Editing a minibinder against a TetR-type protein

The target is an HTH tetR-type domain-containing protein from Thermoprotei.

Target sequence: MELRERVLNLVREYYREKGSPPSMRHIARVLKVSTRTLYRAFPGGISQIYEMAGVPVAARRRRVPESLAEFYALYRRYLSRKGCGESLGTLLRFIREVREFVRARLGQAAVERLEEKPLSTFNKIARVYLEVEGGEG

Starting binder sequence: SVIREEDARFLIELVESMGSREDVEEFYRLVRGLVRKEARRRGLDPREAAREVREIFREAMREKRRRRR

In silico complex, binder last:
């Protein structure tokens, strides 16, 4: 398939040059196709693309933004304190608890301001929340 | 369905609140991973569960573009 081959070659070349694989959005932009078109060609998404292109598993994780890596650390700290495992439910509960912490102490306007800010701002507040709500997990 | 309607709406709100495209993409990977894991635990098709996540994030990105222009 011409499109599938173009995608895999792009990913291989990008990885060779940059040391990390490109995002789905970058692939779509360079090849001038929609992400819908890419998902049609690769139903397993970016994970399928990386696997078929031969991107090492370790390299697939080098593209985690600092703010998301910090979010993960805070979320794992939350899970440890609560004695829970990773799940969609605990992820959403963590986020809701941080937002409620802001609302209860600083009001709804502060929650709305938080919604306009990057993840790094959420992380700062989540760190404070975890310090205040320290306890057995 | 692995994802409840209430959770889908909450995810859309969260994505709309994220400031960078990179953060949204990485959050998508996190949510997809958790949803696929849950699908496997329940004996459901993880590919179908991942499709649910894709649709939620597509809707969220449409809403985000409309609000931010």
């Amino acid at each position: 398939m011409e499109l599938r081959e173009r995608v895999l070659n792009l990913v291989r070349e990008y990885y060779r040059e940059k040391g990390s694989p490109p995002s789905m959005r970058h692939i779509a932009r360079v090849l001038k196709v929609s992400t819908r078109t890419l998902y049609r060609a690769f139903p397993g998404g970016i994970s399928q693309i990386y696997e078929m292109a031969g991107v090492p598993v370790a390299a697939r994780r080098r593209r985690v933004p600092e703010s998301l890596a910090e979010f993960y650390a805070l979320y794992r700290r939350y899970l440890s304190r609560k004695g829970c495992g990773e799940s969609l439910g605990t992820l959403l509960r963590f986020i809701r608890e941080v937002r409620e912490f802001v609302r209860a102490r600083l009001g709804q306007a502060a929650v709305e301001r938080l919604e306009e800010k990057p993840l790094s701002t959420f992380n700062k507040i989540a760190r404070v929340y975890l310090e205040v709500e320290g306890g057995e997990g | 369905s692995v994802i409840r309607e209430e959770d889908a709406r909450f995810l859309i709100e969260l994505v709309e609140s994220m400031g960078s495209r990179e953060d949204v993409e990485e959050f998508y990977r996190l949510v997809r991973g958790l949803v696929r894991k849950e699908a496997r635990r329940r004996g459901l098709d993880p590919r179908e569960a991942a499709r649910e996540v894709r649709e939620i994030f597509r809707e969220a990105m449409r809403e985000k573009r409309r609000r931010r222009r």

All structures and binding effects here are computed rather than measured, and they could be mistaken.

Trial 1 applies R21D/R29I to the parent sequence, meaning the best binder so far, here the starting one. Neither arginine, both in helix 2, keeps a steady hold on the target. Is this variant predicted to be the better binder?

Prediction: No, comparable. I29 rests against target R62 with no apparent benefit, and D21 finds no lasting partner. Neither edit is kept.

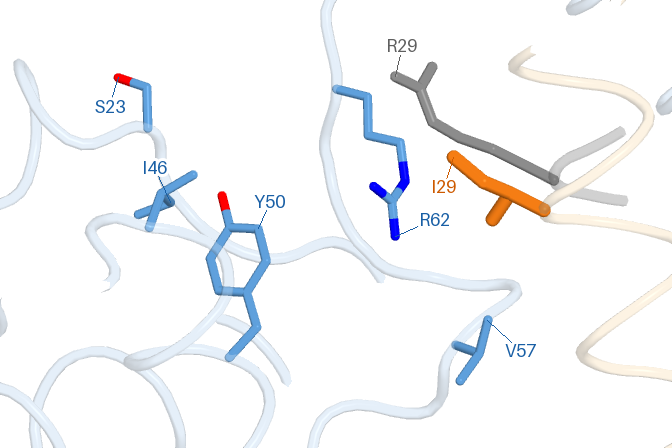
R29I near target I46, Y50 and R62, with the old side chain gray, the new one orange and target residues blue. Only one of the repeated predictions is pictured each time, with dashes for its possible hydrogen bonds; some don't hold up in repeat predictions, and the text doesn't count them.

Trial 2 is G19Q/L34W. Binder G19, in a loop, has no regular contact, while L34 in helix 2 lies against target E86 and L91. Which way does the modelled affinity move?

Prediction: Downward. The variant cannot be placed reliably and is dropped. Tryptophan may be too bulky, though either edit could be responsible.

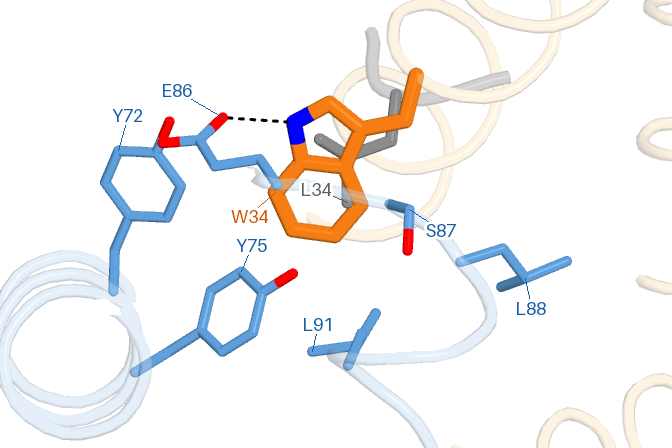
L34W among target Y75, E86, L88 and L91.

Trial 3, L34E, changes only that leucine beside target E86 and L91. Is the variant expected to bind worse than the parent sequence?

Prediction: Yes, worse. No dependable binding arrangement emerges, and L34 stays. A carboxylate probably sits poorly between a hydrophobic side chain and another acid.

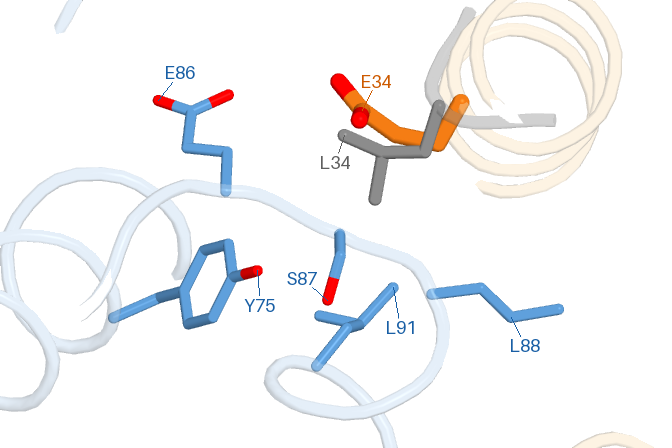
L34E beside target E86 and L91.

Trial 4 is K37R, at a helix 2 lysine that only grazes target E86. Is it likely to hurt the interaction?

Prediction: No, the interaction probably stays the same. R37 forms a salt bridge with target E86, but the binder shifts and its L30 loses target F71. Gain and loss may cancel, and the edit is not kept.

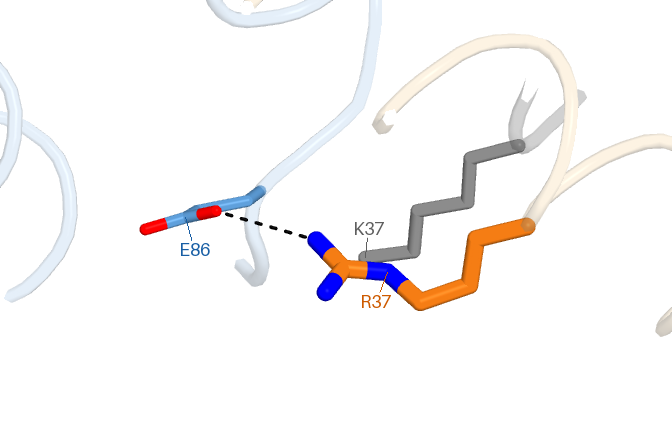
K37R beside target E86.

Trial 5 is S17A/L34F. Binder S17, in helix 1, hydrogen-bonds to target R99 and touches target E115, while L34 meets target E86 and L91. What is the predicted effect on binding?

Prediction: Negative. The complex is too uncertain to read, and both edits are dropped. Removing the hydroxyl, adding a bulky ring, or both could be the cause.

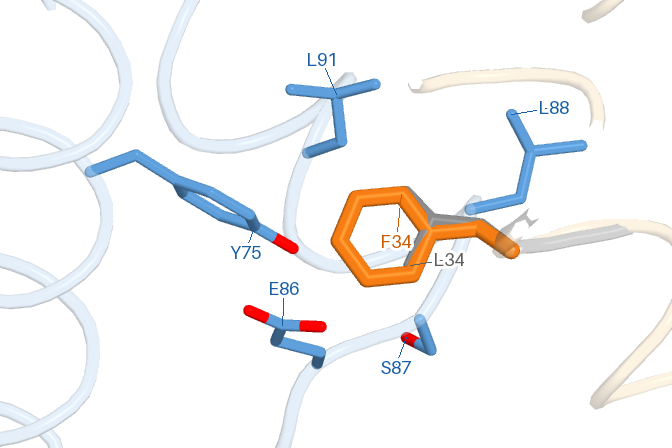
L34F, laid onto the earlier pose, near target Y75, E86 and L91.

Trial 6 is D7P, where the helix 1 aspartate leans on target L92. Is this variant predicted to bind better?

Prediction: No, worse. It finds no convincing position on the target, so D7 stays. Proline lacks a backbone amide hydrogen and may disturb the helix.

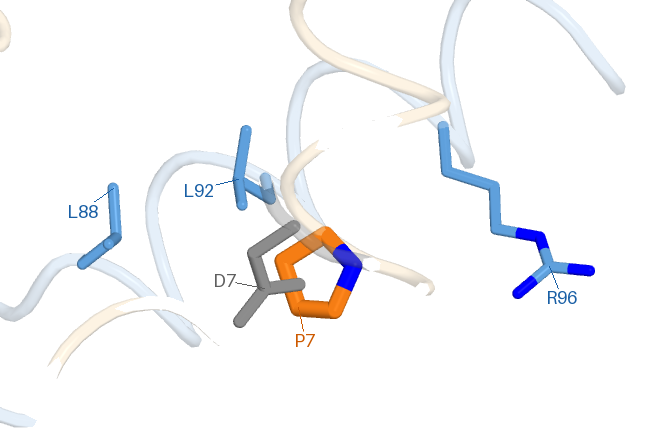
D7P near target L88, L92 and R96.

Trial 7 is S17K/G19P. The serine contacts target R99 and E115, and the loop glycine has no steady partner. In which direction does the computed affinity move?

Prediction: Sharply upward. K17 makes a salt bridge with target E115, and P19 brushes target E116, K117 and P118. Target R62 gains a salt bridge from binder E26 and contact with the like-charged binder R29. Charge pairing and a stiffer loop may both help, but their shares cannot be separated. Both edits enter the parent sequence.

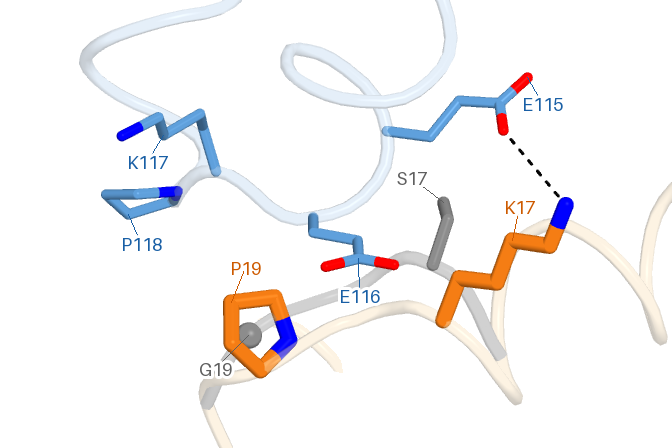
S17K/G19P near target E115 to P118, with the old binder laid onto the new pose.

Trial 8 is F10E. This helix 1 ring lies against target L92, R96 and R99. Is the variant modelled to bind worse than the parent sequence?

Prediction: Yes, worse. E10 keeps target L92 and pairs with target R96, but leaves target R99. Among other shifts, binder K37 gains a salt bridge and binder E26 loses one. The new charge pairs seem not to repay the lost contacts in this parent sequence, so F10 stays.

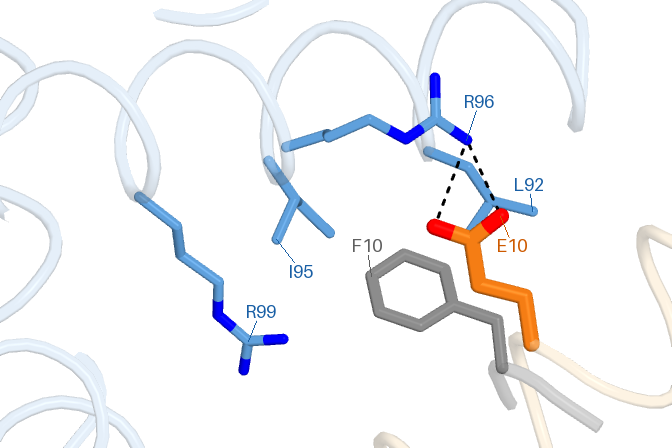
F10E among target L92, I95, R96 and R99.

Trial 9 is K17F, replacing the lysine paired with target E115. Is that likely to hurt the interaction?

Prediction: Yes, it likely hurts a great deal. No trustworthy complex results, and K17 is retained. A nonpolar ring cannot make the salt bridge, which suggests that positive charge matters here.

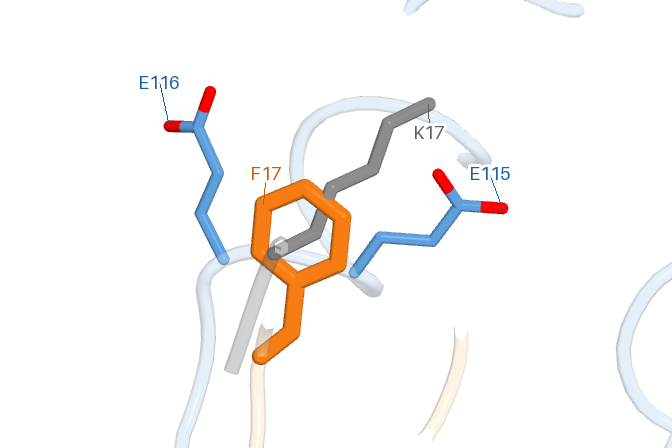
K17F beside target E115 and E116.

Trial 10 is R21F, at a helix 2 arginine with no consistent target contact. What is the expected effect on binding?

Prediction: Neutral. F21 also finds no steady partner, which may explain the tolerance, although binder K37 gains a salt bridge to target E86. The parent sequence is unchanged.

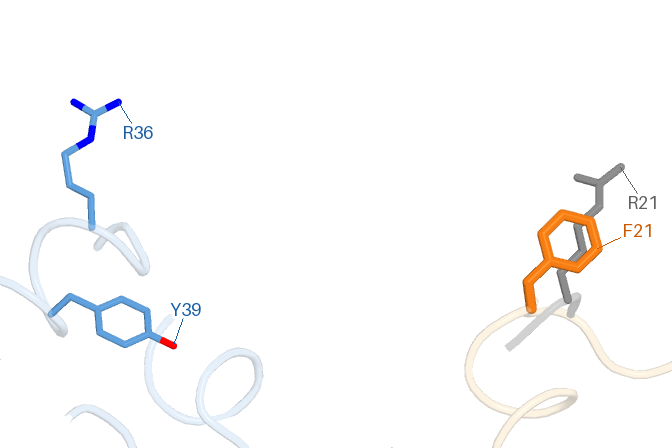
R21F near target R36 and Y39.

Trial 11 tries L34E in the current parent sequence, where the leucine touches target E86, S87 and L91. Is this variant predicted to be the better binder?

Prediction: No, far worse. Its placement is unresolved, and L34 stays. Lost hydrophobic contact and repulsion from target E86 are again plausible causes.

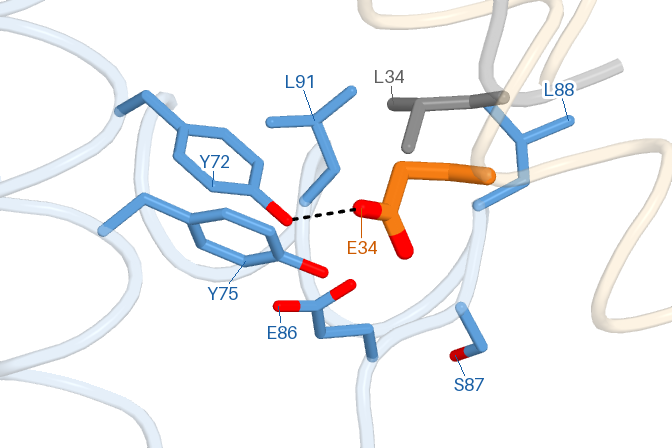
L34E among target Y75, E86, S87 and L91.

Trial 12 is E26D. This helix 2 glutamate forms a salt bridge with target R62 and touches target P65 and L68. Where does the predicted affinity go?

Prediction: Upward. D26 keeps target P65 and L68 but gives up the salt bridge. The contacts alone do not explain the gain, though a shorter side chain may fit more easily. D26 joins the parent sequence.

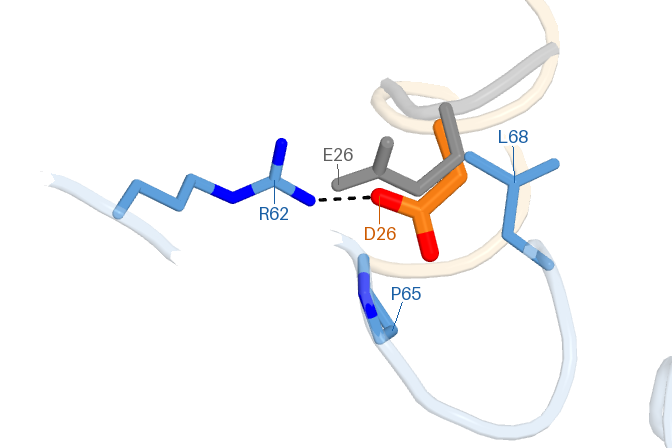
E26D near target R62, P65 and L68.

Trial 13 is V35A, at a helix 2 valine resting on target L88. Is the variant expected to bind worse than the parent sequence?

Prediction: Yes, worse. A35 has no lasting contact, probably because one methyl group cannot reach the leucine. V35 stays.

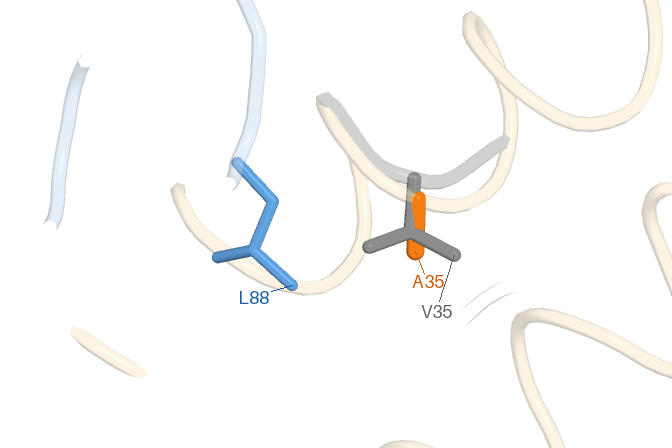
V35A beside target L88.

Trial 14 is D26G, removing the side chain that meets target P65 and L68. Would this be expected to hurt the interaction?

Prediction: No, it should actually help. G26 only skims target L68, while binder E22 now settles against target P65. Glycine usually costs helix stability, but less bulk here may let the surfaces fit better. G26 is carried forward.

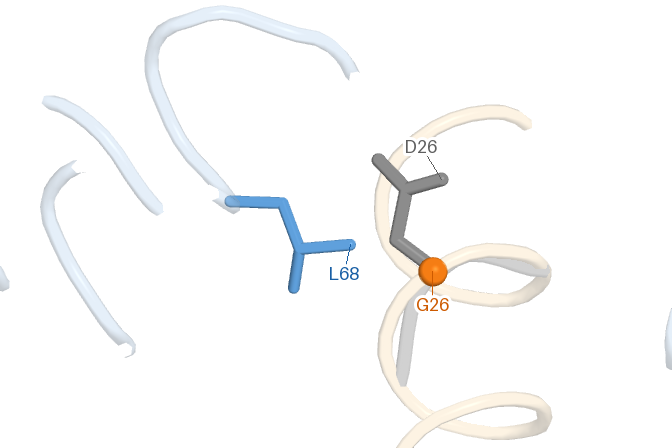
D26G near target L68, with the old binder laid onto the new pose.

Trial 15 is E25Q/V31L, both in helix 2. Binder E25 lies over target G44 and G45, hydrogen-bonding to the backbone of target I46 and S47 and to the S47 side chain. Binder V31 touches target L88. What is the computed effect on binding?

Prediction: Negative, strongly so. Q25 holds none of those contacts, L31 only grazes target L88 and L91, and binder R58 and R65 lose their target neighbors R4 and R40. A carboxylate may suit the backbone amides at the start of that target helix, and leucine may fit less well than valine. Neither edit is tested alone, and neither is kept.

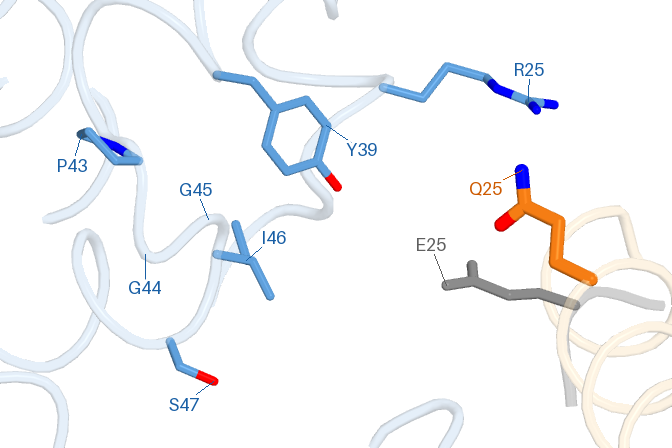
E25Q near target G44, G45, I46 and S47.

Trial 16 is D7Y, at the helix 1 aspartate against target L92. Is the tyrosine variant predicted to bind better?

Prediction: No, much worse. Y7 reaches target L88, G89 and L92, but the binder moves, and its L11, P19 and R21 lose target L92, E116 and R36, respectively. The large ring may push it out of register. D7 stays.

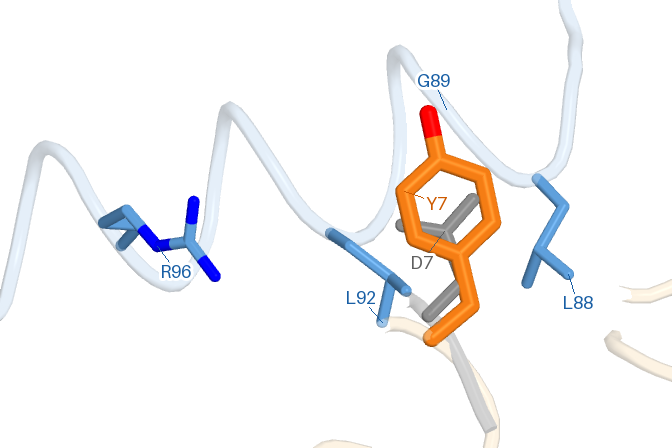
D7Y among target L88, G89, L92 and R96.

Trial 17 is F27R/R54M. Binder F27, in helix 2, sits on target L91 and I95. Binder R54, in helix 3, touches target Q48 and M52 and pairs with target E51. Which way does the modelled affinity move?

Prediction: Steeply downward. No reliable arrangement appears, and both edits are discarded. Putting charge on a hydrophobic patch and removing a salt bridge could each contribute.

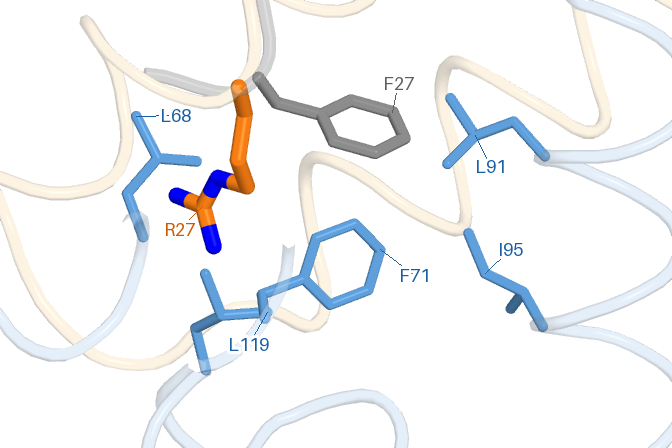
F27R, laid onto the earlier pose, near target F71, L91 and I95.

Trial 18 is L34W alone, at the leucine against target E86, S87 and L91. Is it predicted to bind worse than the parent sequence?

Prediction: Yes, far worse. The variant has no well-defined placement, and L34 stays. Tryptophan is hydrophobic too, so size or shape is the likely problem.

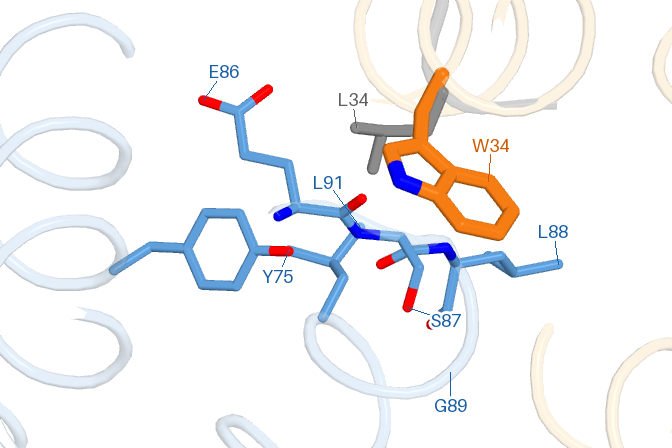
L34W, laid onto the earlier pose, near target Y75, E86, S87 and L91.

Trial 19 tries F10E with G26 now in place. The ring still touches target L92, R96 and R99. Is the edit likely to hurt the interaction?

Prediction: No, it probably stays the same. E10 lies against target L92 and R96, forming a salt bridge with the latter, and binder F27 gains target F71. These contacts may offset the missing ring, so its value seems to depend on the surrounding design. The edit is not kept.

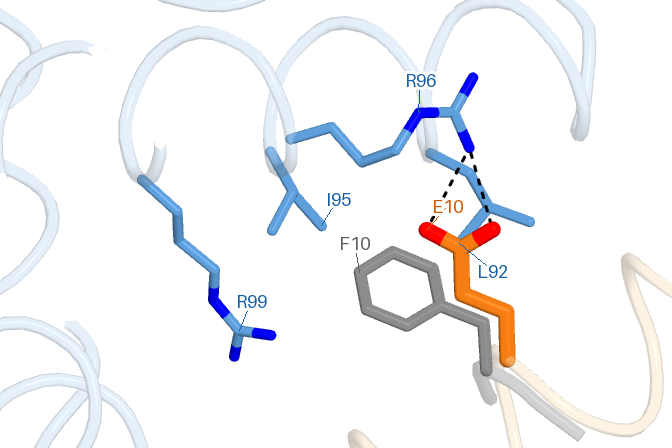
F10E near target L92, I95, R96 and R99.

The best design overall comes from trial 14. It carries S17K/G19P/E26G relative to the start and is predicted to bind far better.

Final sequence: SVIREEDARFLIELVEKMPSREDVEGFYRLVRGLVRKEARRRGLDPREAAREVREIFREAMREKRRRRR

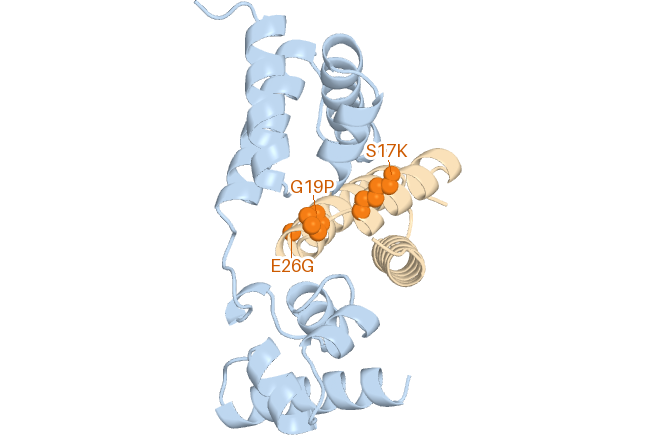
The whole final complex, with the target pale blue, the binder pale orange and side chains that differ from the start as orange spheres.

The predictions favor a hydrophobic binder face of L11, L14, F27, L30, V31, L34 and V35 over target L88, L91, L92 and I95, with L30 also reaching target F71 and Y72. Binder position 34 does better with leucine than with glutamate or tryptophan, and position 35 prefers valine to alanine. At position 10, phenylalanine is the safer choice, since glutamate matches it in only one of two settings.

Around that face, the predictions favor lysine at 17 opposite target E115, together with proline at 19, and minimal bulk at 26. In the final model, binder E25 hydrogen-bonds to target I46 and S47, while binder Y28, R32 and R54 engage target E51. These polar contacts look worth preserving, though no trial isolates them.

The predictions argue against proline or tyrosine at binder position 7 and phenylalanine at 17. They also caution against judging an edit by its own new contacts, since an added salt bridge or a larger ring can come with losses elsewhere in the interface.